# Editing a minibinder against a bacterial pyridoxamine 5'-phosphate oxidase domain protein

The target is a bacterial pyridoxamine 5'-phosphate oxidase N-terminal domain-containing protein.

Target sequence: MKNICLGAEKIMIERFGKDTVIALATVEGGVPYVRSVNAYYENGAFYIITYALSNKMRQIENNPIVAISGEWFTAHGNGINLGYFKRAENKLIAEKLKNAFAEWIDNGHNDFDDENTIILCVKLTDGLLLSHGNRYEF

Starting binder sequence: MLTLKERIRKAIKKFTKKEILILYLVFAPGMPLEDRSKEEVTDLLVEIVYDKFPDKDFSEKEWEKFLKEEVEKALNNENFRKFAKKYIKL

Backbone model:
Amino acid sequence: MKNICLGAEKIMIERFGKDTVIALATVEGGVPYVRSVNAYYENGAFYIITYALSNKMRQIENNPIVAISGEWFTAHGNGINLGYFKRAENKLIAEKLKNAFAEWIDNGHNDFDDENTIILCVKLTDGLLLSHGNRYEF
Amino acid sequence: MLTLKERIRKAIKKFTKKEILILYLVFAPGMPLEDRSKEEVTDLLVEIVYDKFPDKDFSEKEWEKFLKEEVEKALNNENFRKFAKKYIKL
């Protein structure tokens, strides 16, 4: 992945380094599909708690190339299924997601005893961020 | 013949706005709720349910039963009730 310059990274953290709603586009059979997701940005990636058997995860399994749209931001990335939320390898990111999504994560909505409750990582491959008349490409 | 999404929509339309908002908070708790009409929140919930459960090839009646059970489960969950009271009158 290309390095995001310090100025752009500061803006990415300010806008998306918290519970934020983004549009996530996936592709199946040459057809784009899109939906809103709650996401958390960190270090060149967006992280989403989602359901392993959902349409988006089946589509990503077959084609990991995705697109993201957010506040004056658009990007391509690769979707990576990090697996079950509670697996040991996910401990650090899961703690960060618990903090970012604290308002609703423990409200009984997600079944964290269900192995189909997984973390999706979208590693950005390129993007465009606009802020205060500046254009950041990466 | 009705598509899966059309069967989901027909089932959800039979619910009260309150029940639809409960389901929205169940399946999309971090999404903005805003002051939307019943029809607007129904449209959003249909897309959410369709994306989450593509393998459930339920009839309208089966969707209705499934979603009613989800409403009941949510209302019997103390943590959900505490969360939902921030947004809707239970």

All structures and effects on binding are computed, and none has been tested experimentally.

## Helix 3, helix 2 and the adjoining loop

Problem: Is the binder's Asp51Asn mutant predicted to bind the target worse?

Solution: Yes, worse. This helix 3 edit removes a negative charge, but neither design can be placed reliably on the target, so contacts cannot explain the result. The starting design remains the current lead.

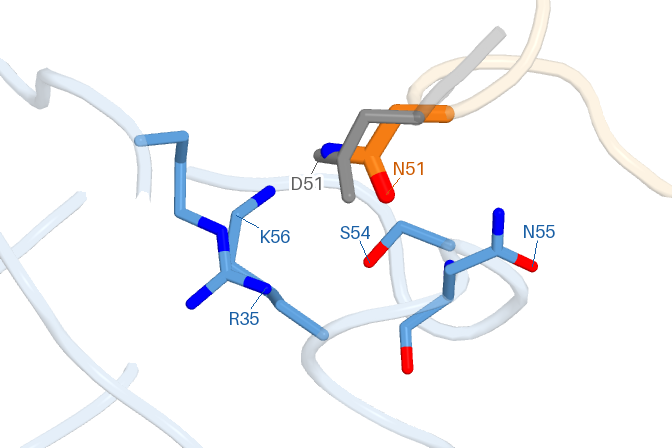
Asp51Asn, with the old side chain gray, the new one orange, and target Arg35, Ser54, Asn55 and Lys56 blue. Here and below, any dashes link polar atoms that lie close in one sampled model; the description keeps to bonds found in a majority of the models.

Problem: Would you expect Asp55Tyr to loosen the binder's hold?

Solution: No, the predicted hold tightens. The binder now takes a defined position, with Tyr55 in helix 3 against target Tyr51 and Leu53. An aromatic ring probably suits these largely nonpolar neighbors better than a carboxylate. The edit is kept.

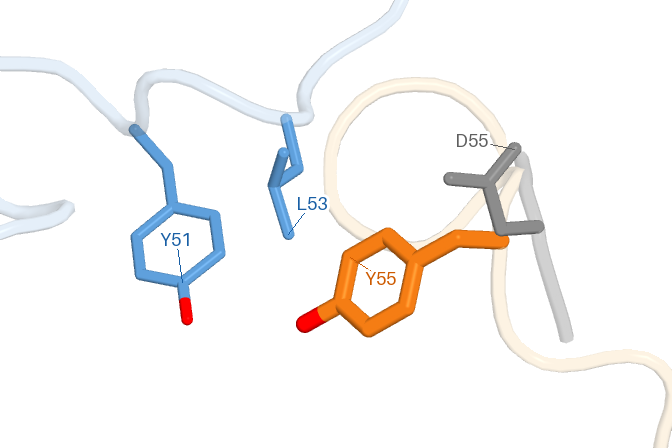
Asp55Tyr with target Tyr51 and Leu53.

Problem: Does Pro29Leu improve predicted binding?

Solution: No, it makes it far worse. Pro29, in the loop after helix 2, rests against target Trp104 and His109, whereas the mutant has no dependable placement. Proline's rigid ring may help shape the loop, and it stays.

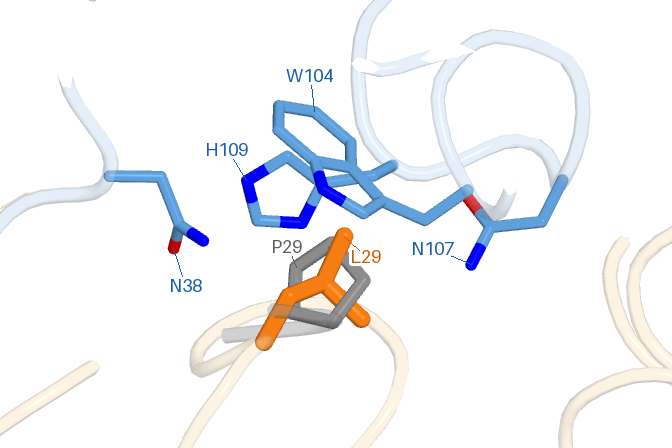
Pro29Leu with target Asn38, Trp104, Asn107 and His109.

Problem: Would Val26His make the design bind any differently from the current lead?

Solution: Yes, more strongly in the model. Valine in helix 2 only grazes target His109, while the larger histidine ring lies against it. Binder Met31, Asn77 and Asn79 also gain contacts with target Asn38, Asn107 and Asp106, respectively. This becomes the current lead.

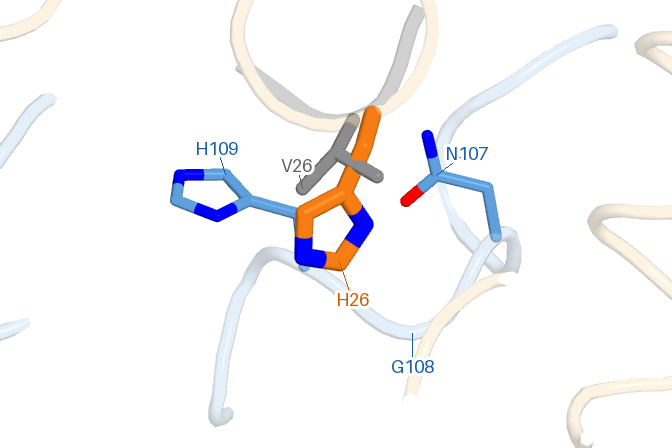
Val26His with target Asn107, Gly108 and His109.

Problem: Could you say whether the binder attaches better after Pro29Arg?

Solution: No, it is predicted to attach far less well. Proline touches target Trp104 and Asn107, and with arginine the binder loses its defined position. A flexible, charged chain seems a poor substitute, so proline remains.

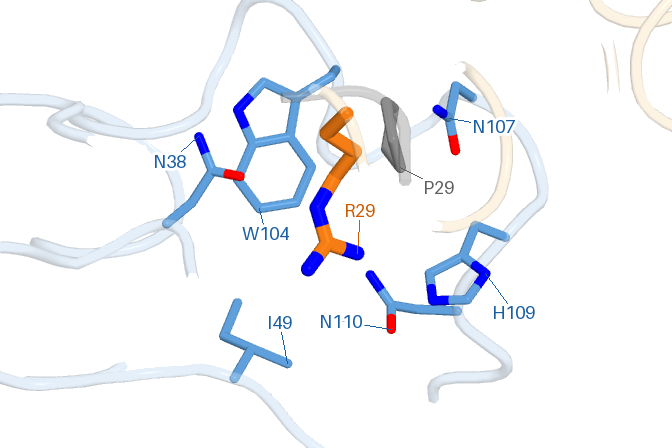
Pro29Arg with target residues including Asn38, Trp104, Asn107 and His109.

Problem: With Pro54Ser, is binding tightened or loosened?

Solution: Tightened, by the look of the model. Proline in helix 3 leans on target Ser54 and Asn55, whereas serine hydrogen-bonds to that asparagine. Binder His26 gains a backbone-to-backbone hydrogen bond with target His109, and Pro29 reaches target Gly108. These gains apparently outweigh contacts lost by binder Asn77 and Asn79, and the edit is kept.

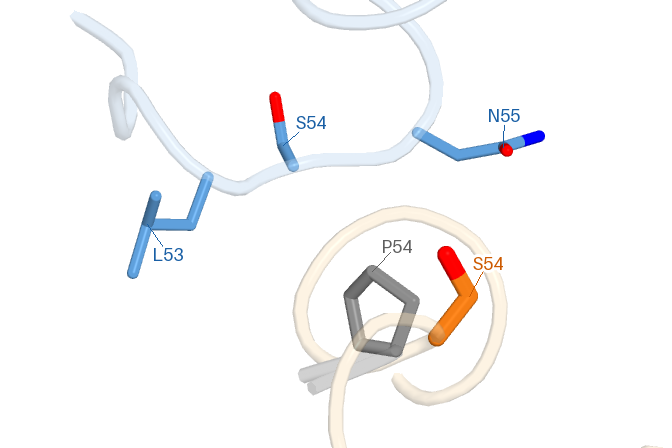
Pro54Ser with target Leu53, Ser54 and Asn55.

Problem: Is the Tyr50Ser mutant expected to bind worse?

Solution: Yes, worse. Tyrosine in helix 3 brushes target Asn55, while serine makes no lasting contact. Binder Ser54 shifts its hydrogen bond to the backbone of target Asn55, and Phe80 leaves target Asn107, so the cost may be indirect. The edit is dropped.

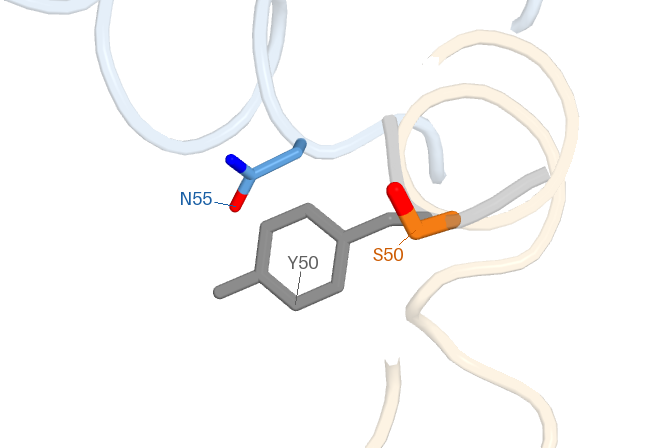
Tyr50Ser with target Asn55.

Problem: Would you expect His26Val/Asp35Gly to loosen the hold?

Solution: Yes, the predicted hold loosens greatly. Valine still touches target His109, but their backbone bond is absent, and binder residues 29 to 31 lose contacts with target Gly108 and Asn38. Loop position 35 has no steady contact either way, though glycine could add flexibility. Neither edit can be blamed alone, and both are dropped.

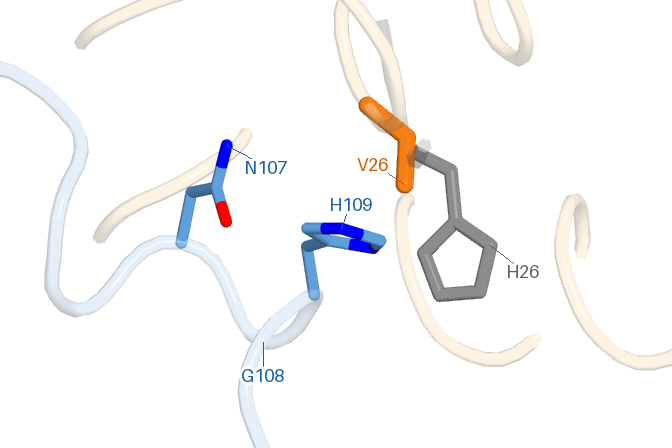
His26Val with target Asn107, Gly108 and His109.

Problem: Does Pro29Leu/Glu70His improve binding?

Solution: No, computed binding is far worse. Leu29 keeps target Trp104 but trades Gly108 for His109, while position 70 in helix 4 loses its faint touch on that histidine. Backbone hydrogen bonds from binder His26 and Gly30 also disappear. The result resembles Pro29Leu alone, although Glu70His may contribute. Neither is kept.

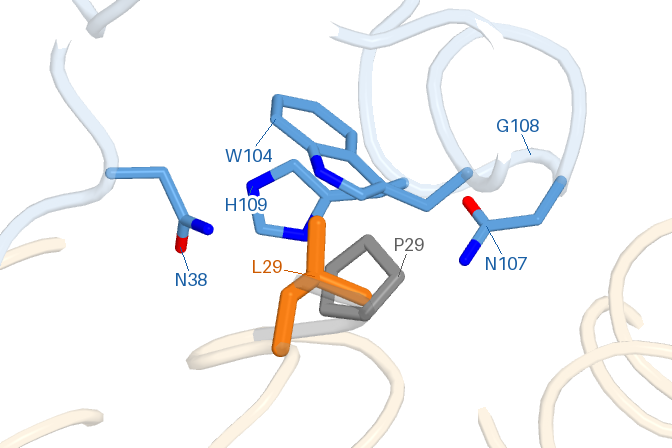
Pro29Leu with target Asn38, Trp104, Asn107, Gly108 and His109.

Problem: Would Met31Val leave the design binding any differently from the current lead?

Solution: Yes, more weakly, as modeled. The loop's methionine spans target Val21, Ser36, Val37 and Asn38, while valine reaches only Ser36. The short, branched side chain probably cannot cover this patch, and methionine stays.

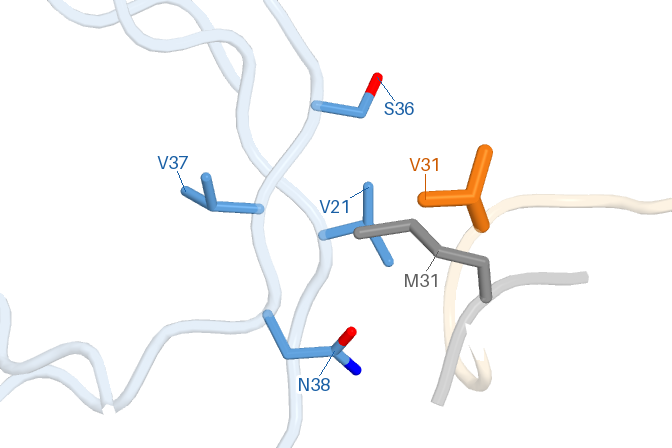
Met31Val with target Val21, Ser36, Val37 and Asn38.

## The early turns of helix 3

Problem: Could you say whether the binder attaches better after Leu44Ile?

Solution: No, it is predicted to attach about as before. Neither of these similar hydrophobic residues steadily touches the target, and leucine stays.

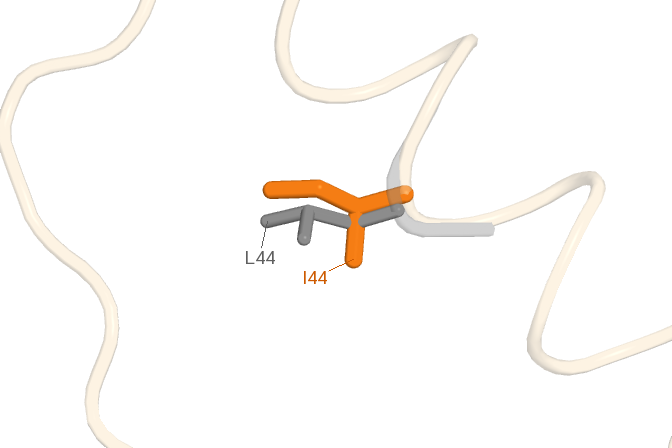
Leu44Ile, with no target residue close enough to draw.

Problem: With Thr42Val, is binding tightened or loosened?

Solution: Seemingly neither, in the model. A methyl replaces a hydroxyl at a position with no lasting target contact before or after. The current lead stands.

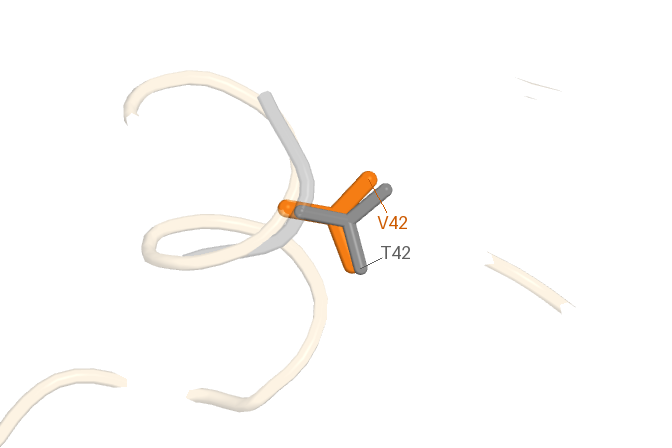
Thr42Val, with no target residue near enough to show.

## Helices 4 and 5

Problem: Is the Glu70Leu/Asn79Asp mutant predicted to bind worse?

Solution: Yes, far worse. Position 70 stops grazing target His109. Position 79 in helix 5 still skims target Asp106 and Asn107, where its new negative charge may repel the aspartate. Binder His26, Pro29 and Met31 also lose contacts. The two effects cannot be separated, and both edits are dropped.

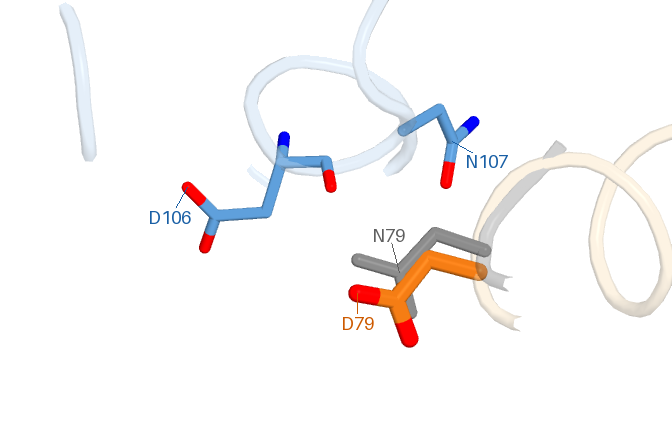
Asn79Asp with target Asp106 and Asn107.

Problem: Would you expect Phe83Leu to loosen the hold?

Solution: Yes, the modeled hold loosens. Phenylalanine in helix 5 lies against target Asn107, whereas leucine meets Glu103 and Trp104. Binder Lys52 and Asn79 gain hydrogen bonds, but His26, Pro29 and Met31 lose contacts, suggesting that the ring helps seat the binder. Phenylalanine stays.

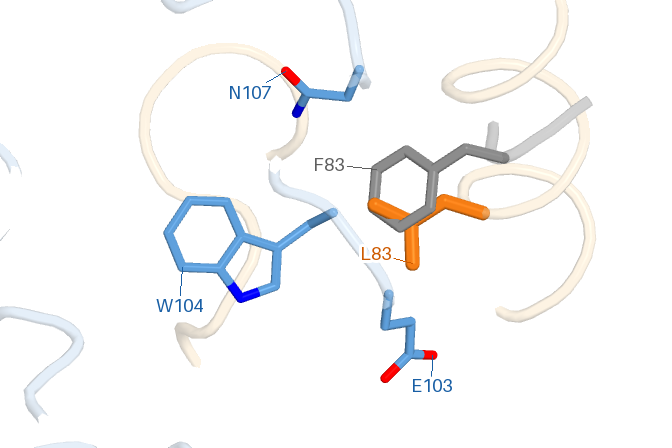
Phe83Leu with target Glu103, Trp104 and Asn107.

## The loops and the later turns of helix 3

Problem: Does Pro29Tyr/Gly30His improve binding?

Solution: No, the prediction is roughly neutral. Tyr29 keeps target Trp104, exchanges Gly108 for Asn38 and His109, and hydrogen-bonds to Asn110. His30, like glycine, bonds to target Asn38, and it takes over Val21 and Ser36 from binder Met31. The new contacts seem to offset the losses, which include the backbone pairing of binder His26. The pair is not adopted.

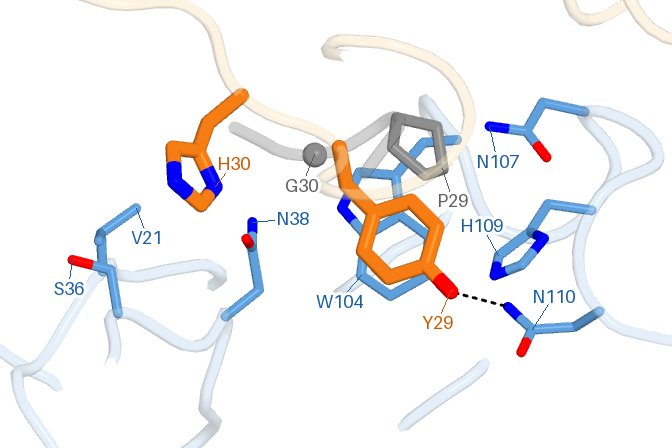
Pro29Tyr/Gly30His with target residues including Val21, Ser36, Asn38, Trp104 and Asn110.

Problem: Would Tyr50Asp/Lys52Asn make the design bind any differently from the current lead?

Solution: Yes, it is expected to bind more strongly. Where tyrosine only brushes target Asn55, Asp50 hydrogen-bonds to it through its own backbone. Position 52 keeps only light contacts, leaving target Leu53, His109 and Asn110 and approaching Lys56. A more negative helix 3 may suit target Arg35 and Lys56, but neither edit can take sole credit. Both are kept.

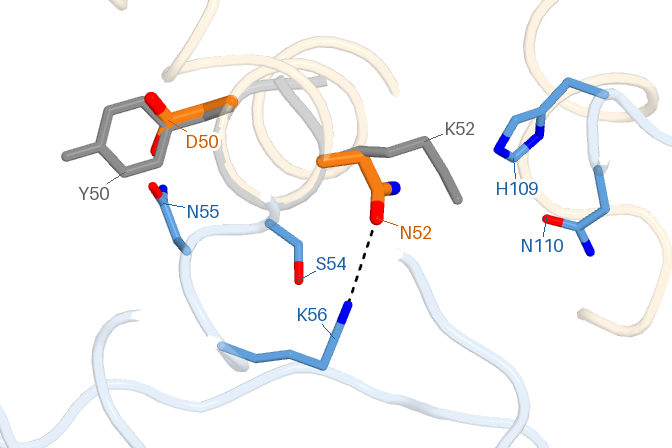
Tyr50Asp/Lys52Asn with target Ser54, Asn55, Lys56, His109 and Asn110.

Problem: Could you say whether the binder attaches better after Thr3Ser/Thr16Ser?

Solution: No, about as before, by prediction. Each loop position loses a methyl group, and neither engages the target before or after. The threonines stay.

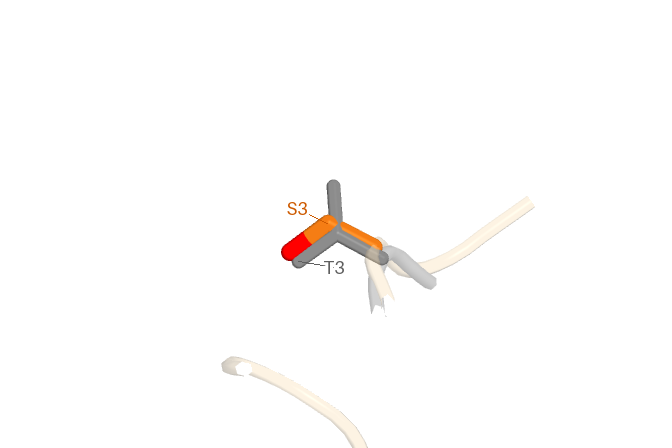
Thr3Ser, with no target residue within drawing range.

Problem: With Arg36Leu, is binding tightened or loosened?

Solution: Seemingly neither, as computed. This loop position has no steady target contact with either side chain. Binder Asp51 loses a hydrogen bond to the backbone of target Lys56 at no evident cost. The current lead is unchanged.

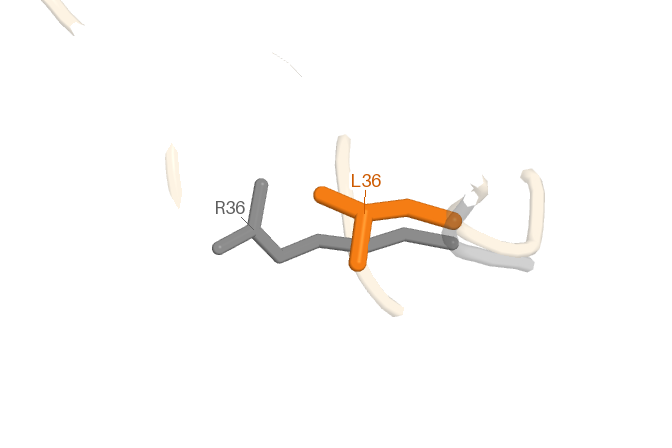
Arg36Leu, with no target residue close enough to show.

## The whole interface

The best design carries Val26His/Tyr50Asp/Lys52Asn/Pro54Ser/Asp55Tyr. It has a confidently modeled interface and is predicted to bind far better than the start.

Final binder sequence: MLTLKERIRKAIKKFTKKEILILYLHFAPGMPLEDRSKEEVTDLLVEIVDDNFSYKDFSEKEWEKFLKEEVEKALNNENFRKFAKKYIKL

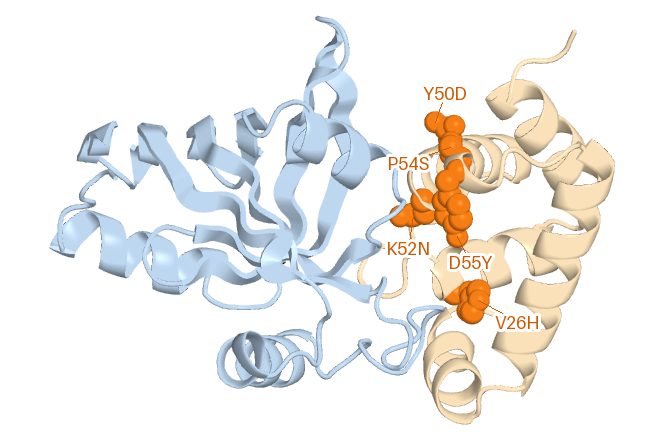
The final complex, with the target pale blue, the binder pale orange and side chains that differ from the start as orange spheres.

Around helix 2, the predictions favor histidine at binder position 26, which joins Phe27 against target His109. In the following loop they favor Pro29 against target Trp104 and Gly108, the Gly30 backbone bonded to target Asn38, and a long Met31 across target Val21 and Ser36 to Asn38. Tyr29 with His30 is a comparable alternative.

On helix 3, they favor an aromatic residue at 55 against target Tyr51 and Leu53, serine at 54 bonded to target Asn55, and Asp50 together with Asn52. They also favor an acid at 51, which forms salt bridges with target Arg35 and Lys56 in the final model. On helix 5, the favored design sets neutral Asn79 against target Asp106, and the rings of Phe80 and Phe83 against target Asn107.

The predictions argue against leucine or arginine at binder position 29, valine at 26 or 31, serine at 50, asparagine at 51 and leucine at 83. They also disfavor Glu70Leu/Asn79Asp as a pair, and show no gain from the edits tried away from the interface at 3, 16, 36, 42 and 44.